# A nanobody against Cmr5

The target is the CRISPR type III-B/RAMP module-associated protein Cmr5 from Marinobacterium.

Target sequence: MSPRKSVETASRQQTIAQQRAGFALKKVLAVTPDKETANRFKAYANSLPAMIQTNGIGQALAFAKMKGNGRGPEASAWLALYKAVSEWLTTGERGIWPAQQDVMEAIVAGDQYQYQRAHAEAQALLSWIKQFARAEIAGDSHE

Starting nanobody, numbered sequentially along the chain: EVQLVESGGGVVQPGGSLRLSCVASRIDVETYIMAWYRQTPGNQRDWLATIFEGDYTVYADSVKGRFTVSRDNAKNTVYLQMNSLRPEDTALYYCRDILRGYWGQGTLVTVSS

Backbone model:
């Protein structure tokens, strides 16, 4: 195997970590046009990491998906947050389940190693989402 | 405290190019996430591009392929290279330390036929 292939492999791993922050920023920017949705998204991004830690990623994401199934700014915010995590875990070269379209189906079918990776990646992504939401979503952020 | 000073704005014809500079003071490792925004009268500031640690860059769809953000750490400067400028690119351009929220005062770009 040539040195160029080895360098590309290491660069891909570093790029995945860098790509996480860029992905998080774009997802936060996508909710900013609607102030009510944005404020709730910011609050929920603060809450979801703890829910994942306490209840596990499967239960926490199922809750977010259920809350996102309604109407209004709360549902829109939960859906945006759910879809951000789901897309990160299921899309592209960085995805734990790149062939899946929805993270809930992937979690049910996945093994324990994939579950642990999904937990770690979700927490890392949400850490960036929380920081960028704090930076980009101004005003009445306490709820 | 970070201070950000933009420069390089001016008047240019459609299809032209400009390079904006943002000179920063007291930047540390935590402020390596730098971004460019622009604002037209009566509108919110629009995000354009961000440069992350390790020079990873992301762009808004409206400027991807035309604008390039870069950084020279030795000069504490972030650049925005703007090519193929259009009249709709006329705006006040700001650089920002995203995580700390610092803004520069802006530099005006006018693209007129």
């Amino acid at each position: 195997m040539s040195p160029r292939k080895s360098v590309e492999t290491a660069s891909r791993q570093q790029t995945i970590a860098q790509q996480r922050a860029g992905f998080a920023l774009k997802k936060v920017l996508a909710v900013t046009p609607d102030k009510e949705t944005a404020n709730r998204f910011k609050a929920y991004a603060n809450s979801l990491p703890a829910m994942i830690q306490t209840n596990g990623i499967g239960q926490a994401l199922a809750f977010a998906k259920m809350k996102g199934n309604g109407r209004g700014p709360e549902a829109s915010a939960w859906l945006a947050l759910y879809k951000a995590v789901s897309e990160w875990l299921t899309t592209g070269e960085r995805g734990i389940w790149p062939a899946q379209q929805d993270v809930m189906e992937a979690i049910v079918a996945g093994d324990q190693y994939q579950y642990q990776r999904a937990h770690a990646e979700a927490q890392a992504l949400l850490s960036w989402i929380k920081q960028f939401a704090r930076a980009e979503i101004a005003g009445d952020s306490h709820e | 405290e970070v201070q950000l000073v933009e420069s390089g704005g001016g008047v240019v014809q459609p299809g032209g190019s400009l390079r904006l500079s943002c000179v920063a003071s007291r930047i540390d490792v935590e402020t390596y996430i730098m971004a460019w925004y622009r604002q037209t009268p009566g509108n919110q500031r629009d995000w354009l591009a961000t440069i992350f640690e390790g020079d990873y860059t992301v762009y808004a769809d409206s400027v991807k392929g035309r604008f390039t953000v870069s950084r020279d750490n030795a000069k504490n400067t972030v650049y925005l290279q703007m090519n193929s400028l259009r009249p709709e690119d006329t705006a006040l351009y700001y650089c920002r330390d995203i995580l700390r929220g610092y803004w520069g005062q802006g530099t005006l770009v006018t693209v007129s036929s």

Every structure and every change in binding described here is predicted, and none has been measured.

## CDR3 and its surroundings

The first design substitutes Leu99→Val in the nanobody's CDR3, and computed binding goes down sharply. In the starting design, our template, the leucine rests against the target's Gln131 and Phe132. Valine is shorter and branches closer to the backbone, so it may not reach them as well, but the variant cannot be placed reliably enough to check.

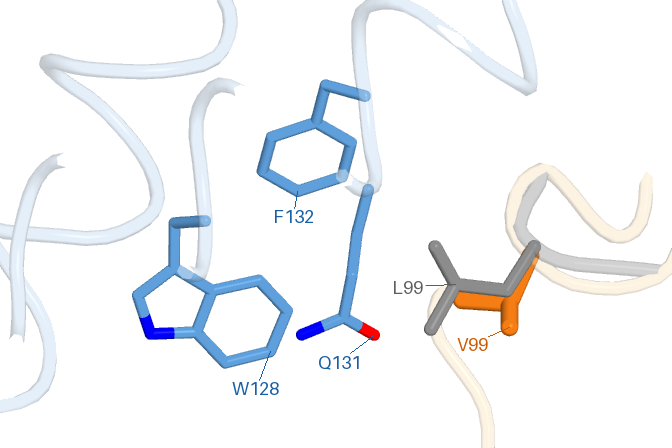
Leu99→Val overlaid on the earlier pose, with the old side chain gray, the new one orange, and target Trp128, Gln131 and Phe132 blue. Throughout, dashed lines are the polar contacts of just the one model drawn; the text follows the consensus of the predictions, so the two can differ.

With Tyr59→Gln in CDR2 and Leu99→Arg together, the predicted effect is strongly negative. The template has a backbone hydrogen bond between Tyr59 and target Lys26, while the variant finds no convincing binding position. A charge beside the target's Phe132 is a plausible liability, though the two substitutions cannot be separated.

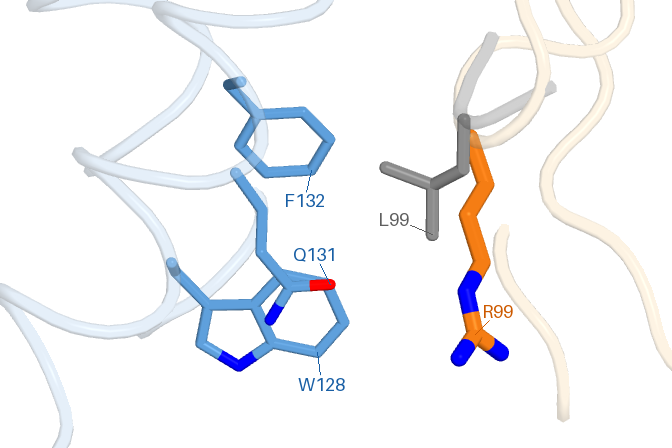
Leu99→Arg overlaid on the earlier pose, near target Trp128, Gln131 and Phe132.

Arg100→Gly, one residue further along CDR3, leaves computed binding essentially unchanged. Neither arginine nor glycine makes lasting contact with the target here. The starting design remains the template.

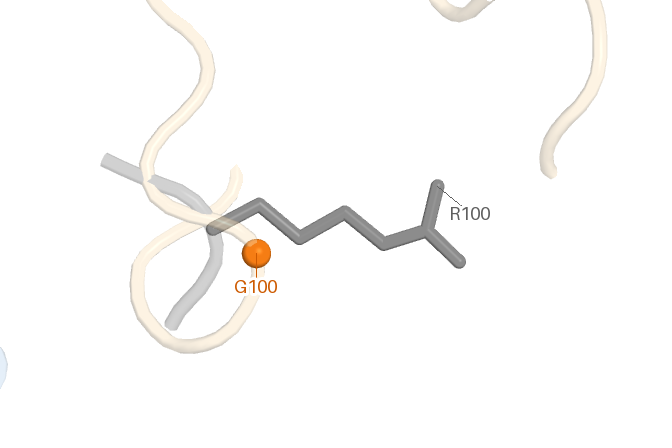
Arg100→Gly, with no target residue close enough to draw.

## CDR1 and the CDR3 contacts

A design combining Thr31→Glu and Tyr32→Lys in CDR1 is expected to be a stronger binder. Neither position steadily touches the target before or after, so the contacts do not explain the gain, and we cannot say which substitution supplies it. Both are carried into the new template.

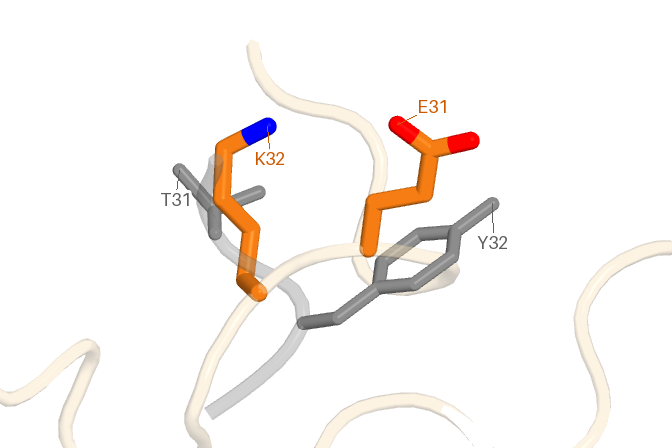
Thr31→Glu and Tyr32→Lys, with no target residue within drawing range.

On substituting Arg96→Gln in CDR3, the modelled interface deteriorates. The arginine forms a salt bridge with target Glu136 and a hydrogen bond to the backbone of target Ala135. Glutamine, shorter and neutral, only grazes Glu136, which suggests that this position needs both reach and positive charge. Arg96 stays.

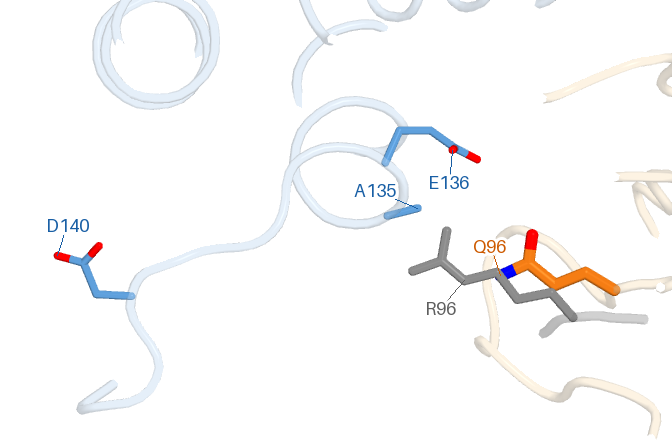
Arg96→Gln beside target Ala135, Glu136 and Asp140.

Leu99→His gives a design that is expected to be a much weaker binder. In this template the leucine lies against target Phe132, whereas the histidine variant has no dependable pose. A flat, polar ring is probably a poor replacement for an aliphatic side chain against that aromatic surface.

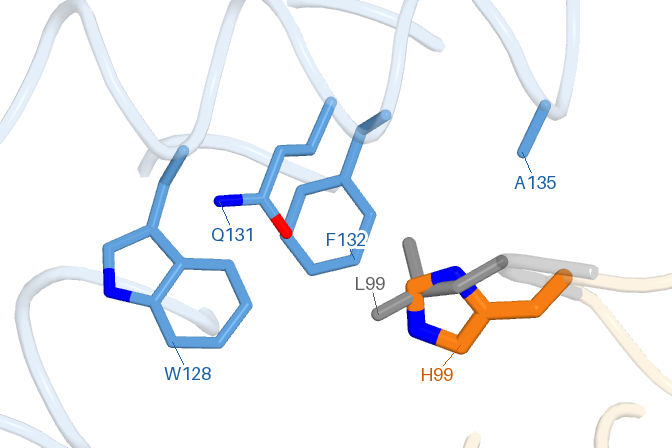
Leu99→His among target Trp128, Gln131, Phe132 and Ala135.

## CDR2 along the Gln18 to Lys26 helix

The predicted effect of Glu53→Pro in CDR2 is neutral. The backbone hydrogen bond to target Gln18 is present with either residue, so the glutamate side chain seems to add little and the loop appears to accommodate proline. The template keeps Glu53.

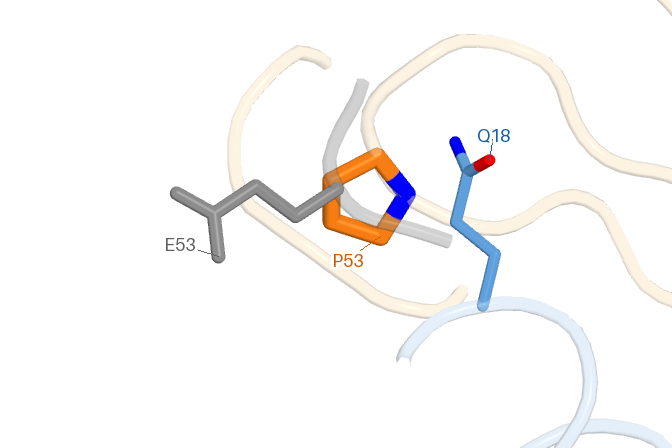
Glu53→Pro next to target Gln18.

With Val58→Ile, also in CDR2, the modelled interface improves. Valine only skims target Gly22 and Lys26, while isoleucine, one carbon larger, sits firmly against both. Glycine leaves a hollow on a helix surface and lysine has a long aliphatic stem, so the extra carbon plausibly fills nonpolar space. The nanobody's Trp47 loses contact with target Leu25, but its Lys64 also no longer lies close to the like charge of Lys26, which may help. Ile58 joins the template.

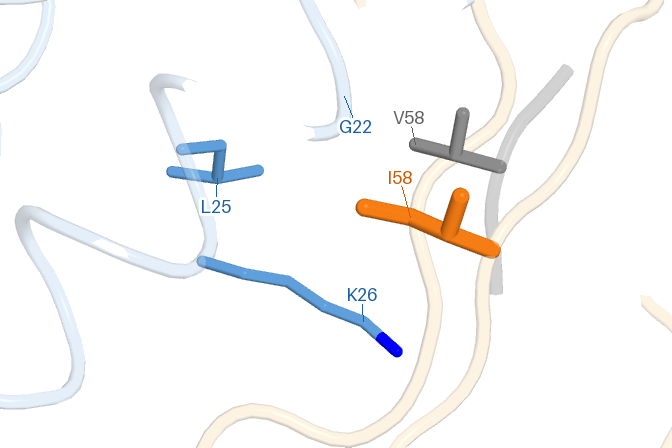
Val58→Ile against target Gly22, Leu25 and Lys26.

## CDR3 at positions 99 and 100

Arg100→Gly is tried again on this newer template, and computed binding goes up. Position 100 still stays clear of the target, but neighbouring Leu99 regains its contact with target Gln131. Perhaps the flexible glycine lets the loop settle. Since the same substitution was neutral earlier, its value seems to depend on the rest of the design. Gly100 is carried forward.

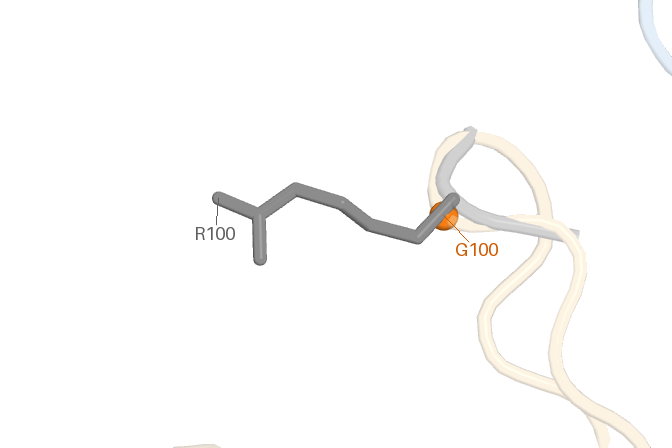
Arg100→Gly, with no target residue near enough to appear.

For Leu99→Asn, the predicted effect is negative and large. Leucine's packing against target Gln131 and Phe132 gives way to a complex with no trustworthy arrangement. Asparagine has roughly the shape of leucine but ends in an amide, so nonpolar character appears to matter here as well as shape.

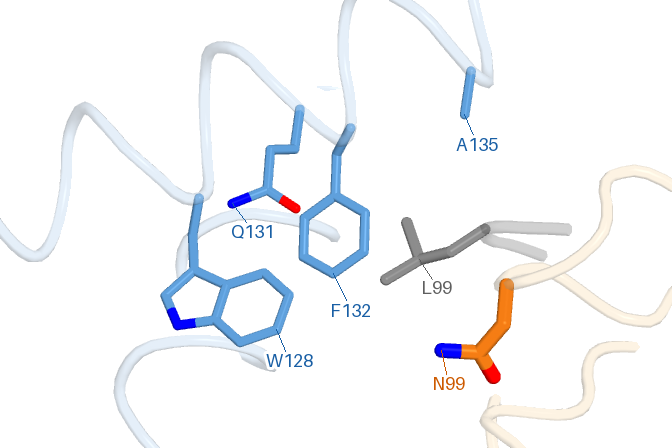
Leu99→Asn near target Trp128, Gln131, Phe132 and Ala135.

## The packing surfaces across the CDRs

Pairing Tyr56→Arg with Ile58→Gly in CDR2 sends computed binding steeply down. In the template, Tyr56 lies over target Gln18 and Gln19, and Ile58 covers target Gly22, Leu25 and Lys26. The variant cannot be positioned with confidence. Giving up an aromatic ring and an entire aliphatic side chain probably strips too much packing from this helix, though either could be the main cause.

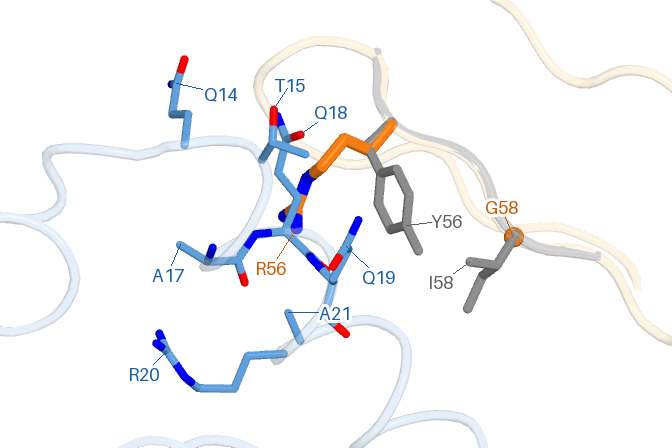
Tyr56→Arg and Ile58→Gly overlaid on the earlier pose, beside target Gln14, Thr15 and Ala17 through Ala21.

The design with Ile33→Val in CDR1 and Ile58→Leu in CDR2 is expected to be a weaker binder. Val33 keeps target Phe132 but no longer reaches Trp128, and Leu58 keeps target Gly22 and Lys26 but lets go of Leu25. The nanobody's Trp47 picks up Leu25 and its Phe52 picks up Phe132, apparently without making up the difference. Either conservative change could be responsible, and the template retains both isoleucines.

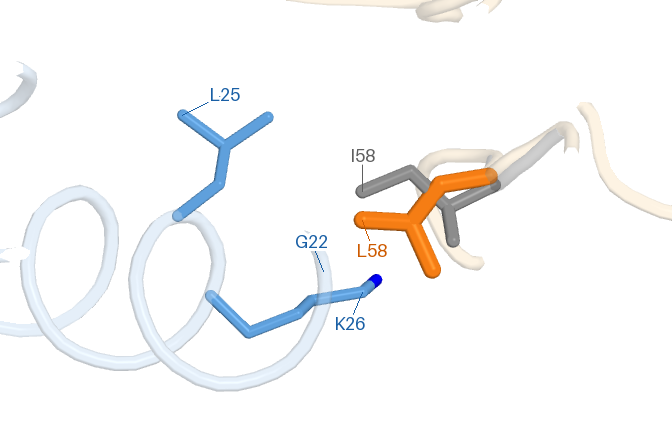
Ile58→Leu by target Gly22, Leu25 and Lys26, with the old binder overlaid on the new pose.

When Leu99→Val is repeated on the current template, the modelled interface deteriorates, though less severely than it did from the starting design. This time there is a pose to inspect. Where leucine presses against target Gln131 and Phe132, valine merely brushes those residues and Trp128. That supports the idea that it is too short.

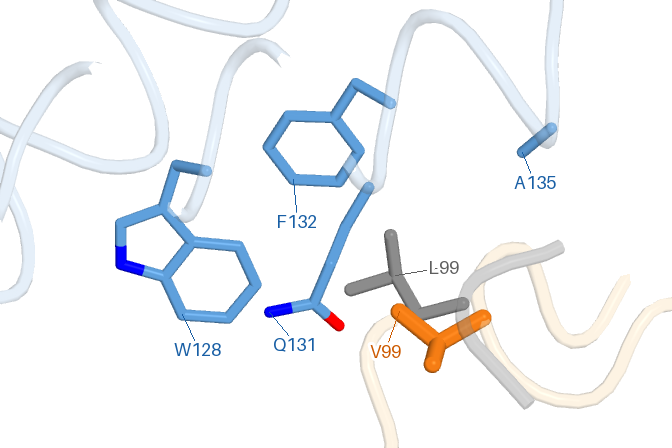
Leu99→Val facing target Trp128, Gln131, Phe132 and Ala135.

Two CDR2 substitutions, Phe52→Leu and Tyr59→Thr, have a negative predicted effect. Leu52 still lies against target Ala21 and Gly22, but Thr59 lacks the backbone hydrogen bond to target Lys26 and hardly meets that residue. Framework Tyr37 also loses its packing against target Glu136. The smaller side chains may let the nanobody shift, but the loss cannot be assigned to either one.

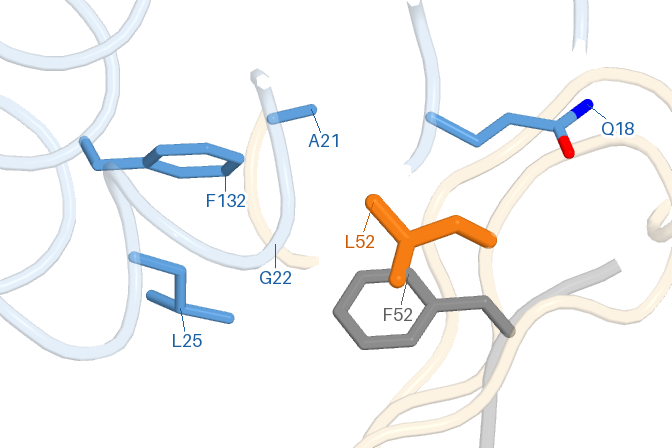
Phe52→Leu among target Gln18, Ala21, Gly22, Leu25 and Phe132.

Computed binding goes down with Leu99→Phe. The ring keeps leucine's contacts with target Gln131 and Phe132 and extends to Trp128 and Ala135, while the nanobody's Phe52 gains contact with Phe132. However, Tyr37 no longer packs against target Glu136. The bulkier residue may disturb the fit nearby, and touching more of the target evidently does not guarantee a better design.

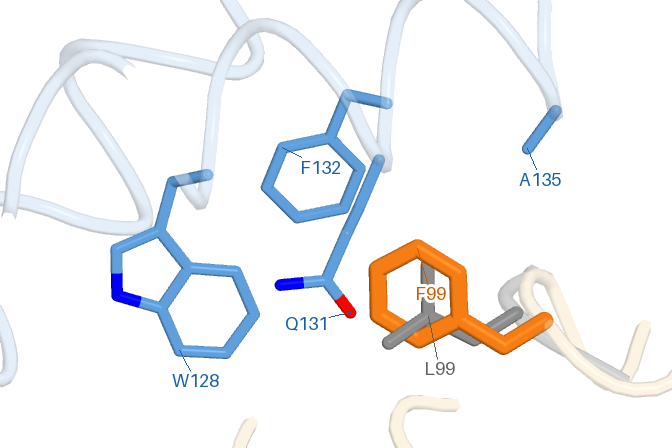
Leu99→Phe against target Trp128, Gln131, Phe132 and Ala135.

Phe52→Thr together with Ile58→Tyr is expected to make a far weaker binder. Both original side chains lie over target Gly22, with Phe52 also on Ala21 and Ile58 on Leu25 and Lys26. No reliable pose emerges for the variant. Threonine might leave a gap and tyrosine might crowd the helix, but neither is tested alone.

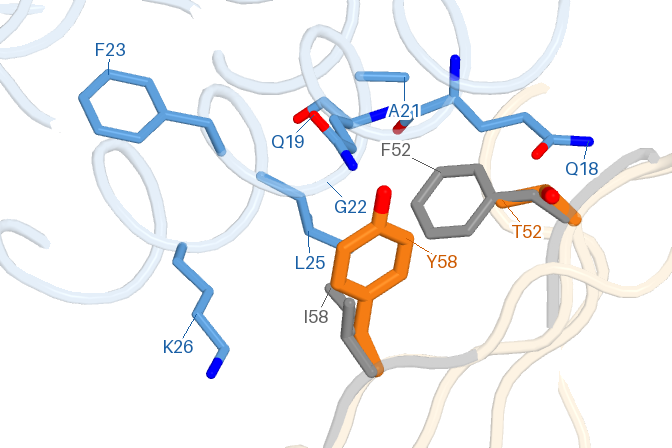
Phe52→Thr and Ile58→Tyr overlaid on the earlier pose, near target Gln18, Gln19, Ala21, Gly22, Phe23, Leu25 and Lys26.

With Lys32→Asn and Ile58→Val, the modelled interface deteriorates markedly. Position 32 stays away from the target, while Val58 makes only glancing contact with target Gly22, Leu25 and Lys26. In the nanobody, Trp47 gains contact with Leu25 and Phe52 with target Phe132, but Tyr37 loses its packing on target Glu136. Returning to valine undoes an earlier gain and probably contributes, though Lys32 may also matter in a way the contacts do not show.

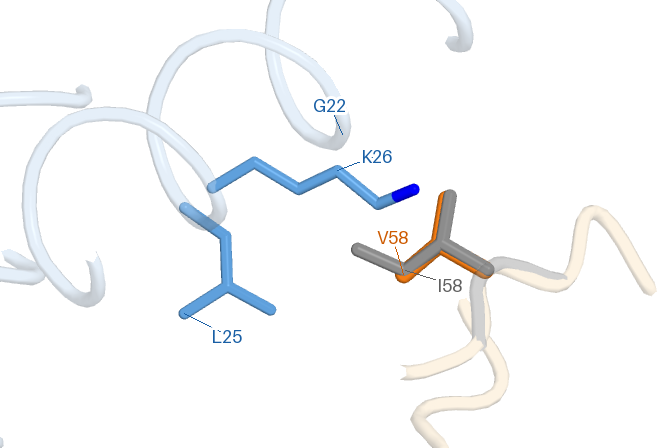
Ile58→Val by target Gly22, Leu25 and Lys26, with the old binder overlaid on the new pose.

Gly54→Tyr in CDR2 makes no appreciable difference to computed binding. Glycine just touches target Gln18, and the much larger tyrosine only skims Gln14 and Gln18. The backbone hydrogen bond from the nanobody's Glu53 to Gln18 disappears, so any small gain may be cancelled. The template keeps Gly54.

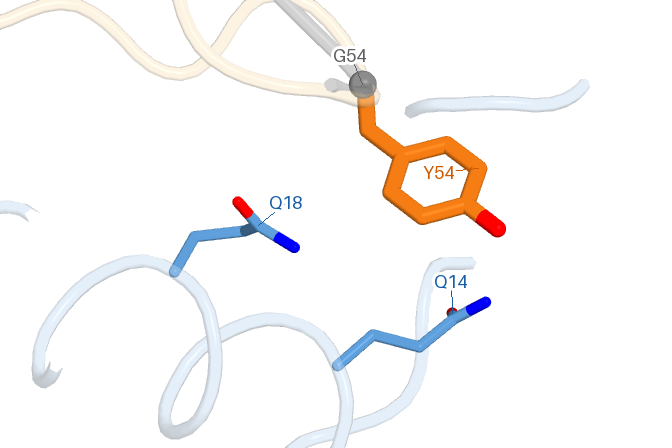
Gly54→Tyr near target Gln14 and Gln18, with the old binder overlaid on the new pose.

## What Cmr5 wants from a binder

The best design carries Thr31→Glu, Tyr32→Lys, Val58→Ile and Arg100→Gly. It is expected to be a much stronger binder than the starting nanobody, and its interface is modelled with confidence.

Its sequence is: EVQLVESGGGVVQPGGSLRLSCVASRIDVEEKIMAWYRQTPGNQRDWLATIFEGDYTIYADSVKGRFTVSRDNAKNTVYLQMNSLRPEDTALYYCRDILGGYWGQGTLVTVSS

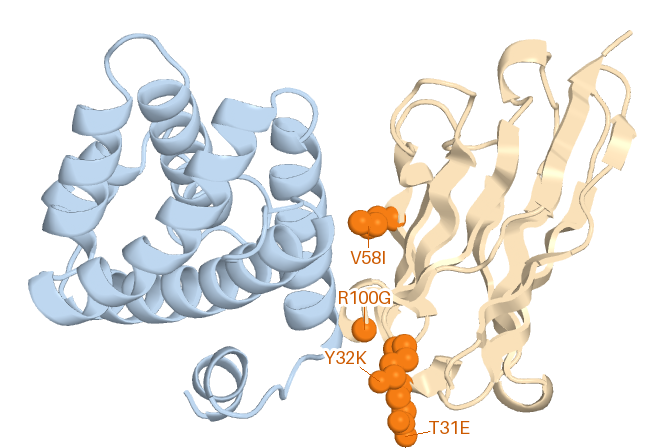
The whole final complex, with the target pale blue, the binder pale orange and the side chains that differ from the start as orange spheres.

The predictions favor closely fitted nonpolar side chains on two helical stretches of the target. Around target Trp128, Gln131 and Phe132, the nanobody supplies Ile33, Ile98 and Leu99. Position 99 is the most thoroughly probed and prefers leucine over smaller, larger and more polar replacements. Beside this patch, target Ala135 and Glu136 favor the long, positive Arg96, and framework Tyr37 adds a hydrogen bond to Glu136.

Along target Gln18 to Leu29, the predictions favor isoleucine at nanobody position 58, covering Gly22, Leu25 and Lys26. The nanobody's Phe52, Tyr56 and Tyr59 are worth keeping, although they are only changed in paired substitutions. Its Trp47 and Thr50 complete this face and, like Tyr37 and Ile98, are untested.

Nanobody positions 53 and 54 tolerate the changes tried without predicted benefit. The Glu31 and Lys32 pair and Gly100 are favored despite making no steady contact. What the predictions advise against is shortening the packing side chains, putting polar groups or extra bulk at position 99, and giving up the salt bridge to the target's Glu136.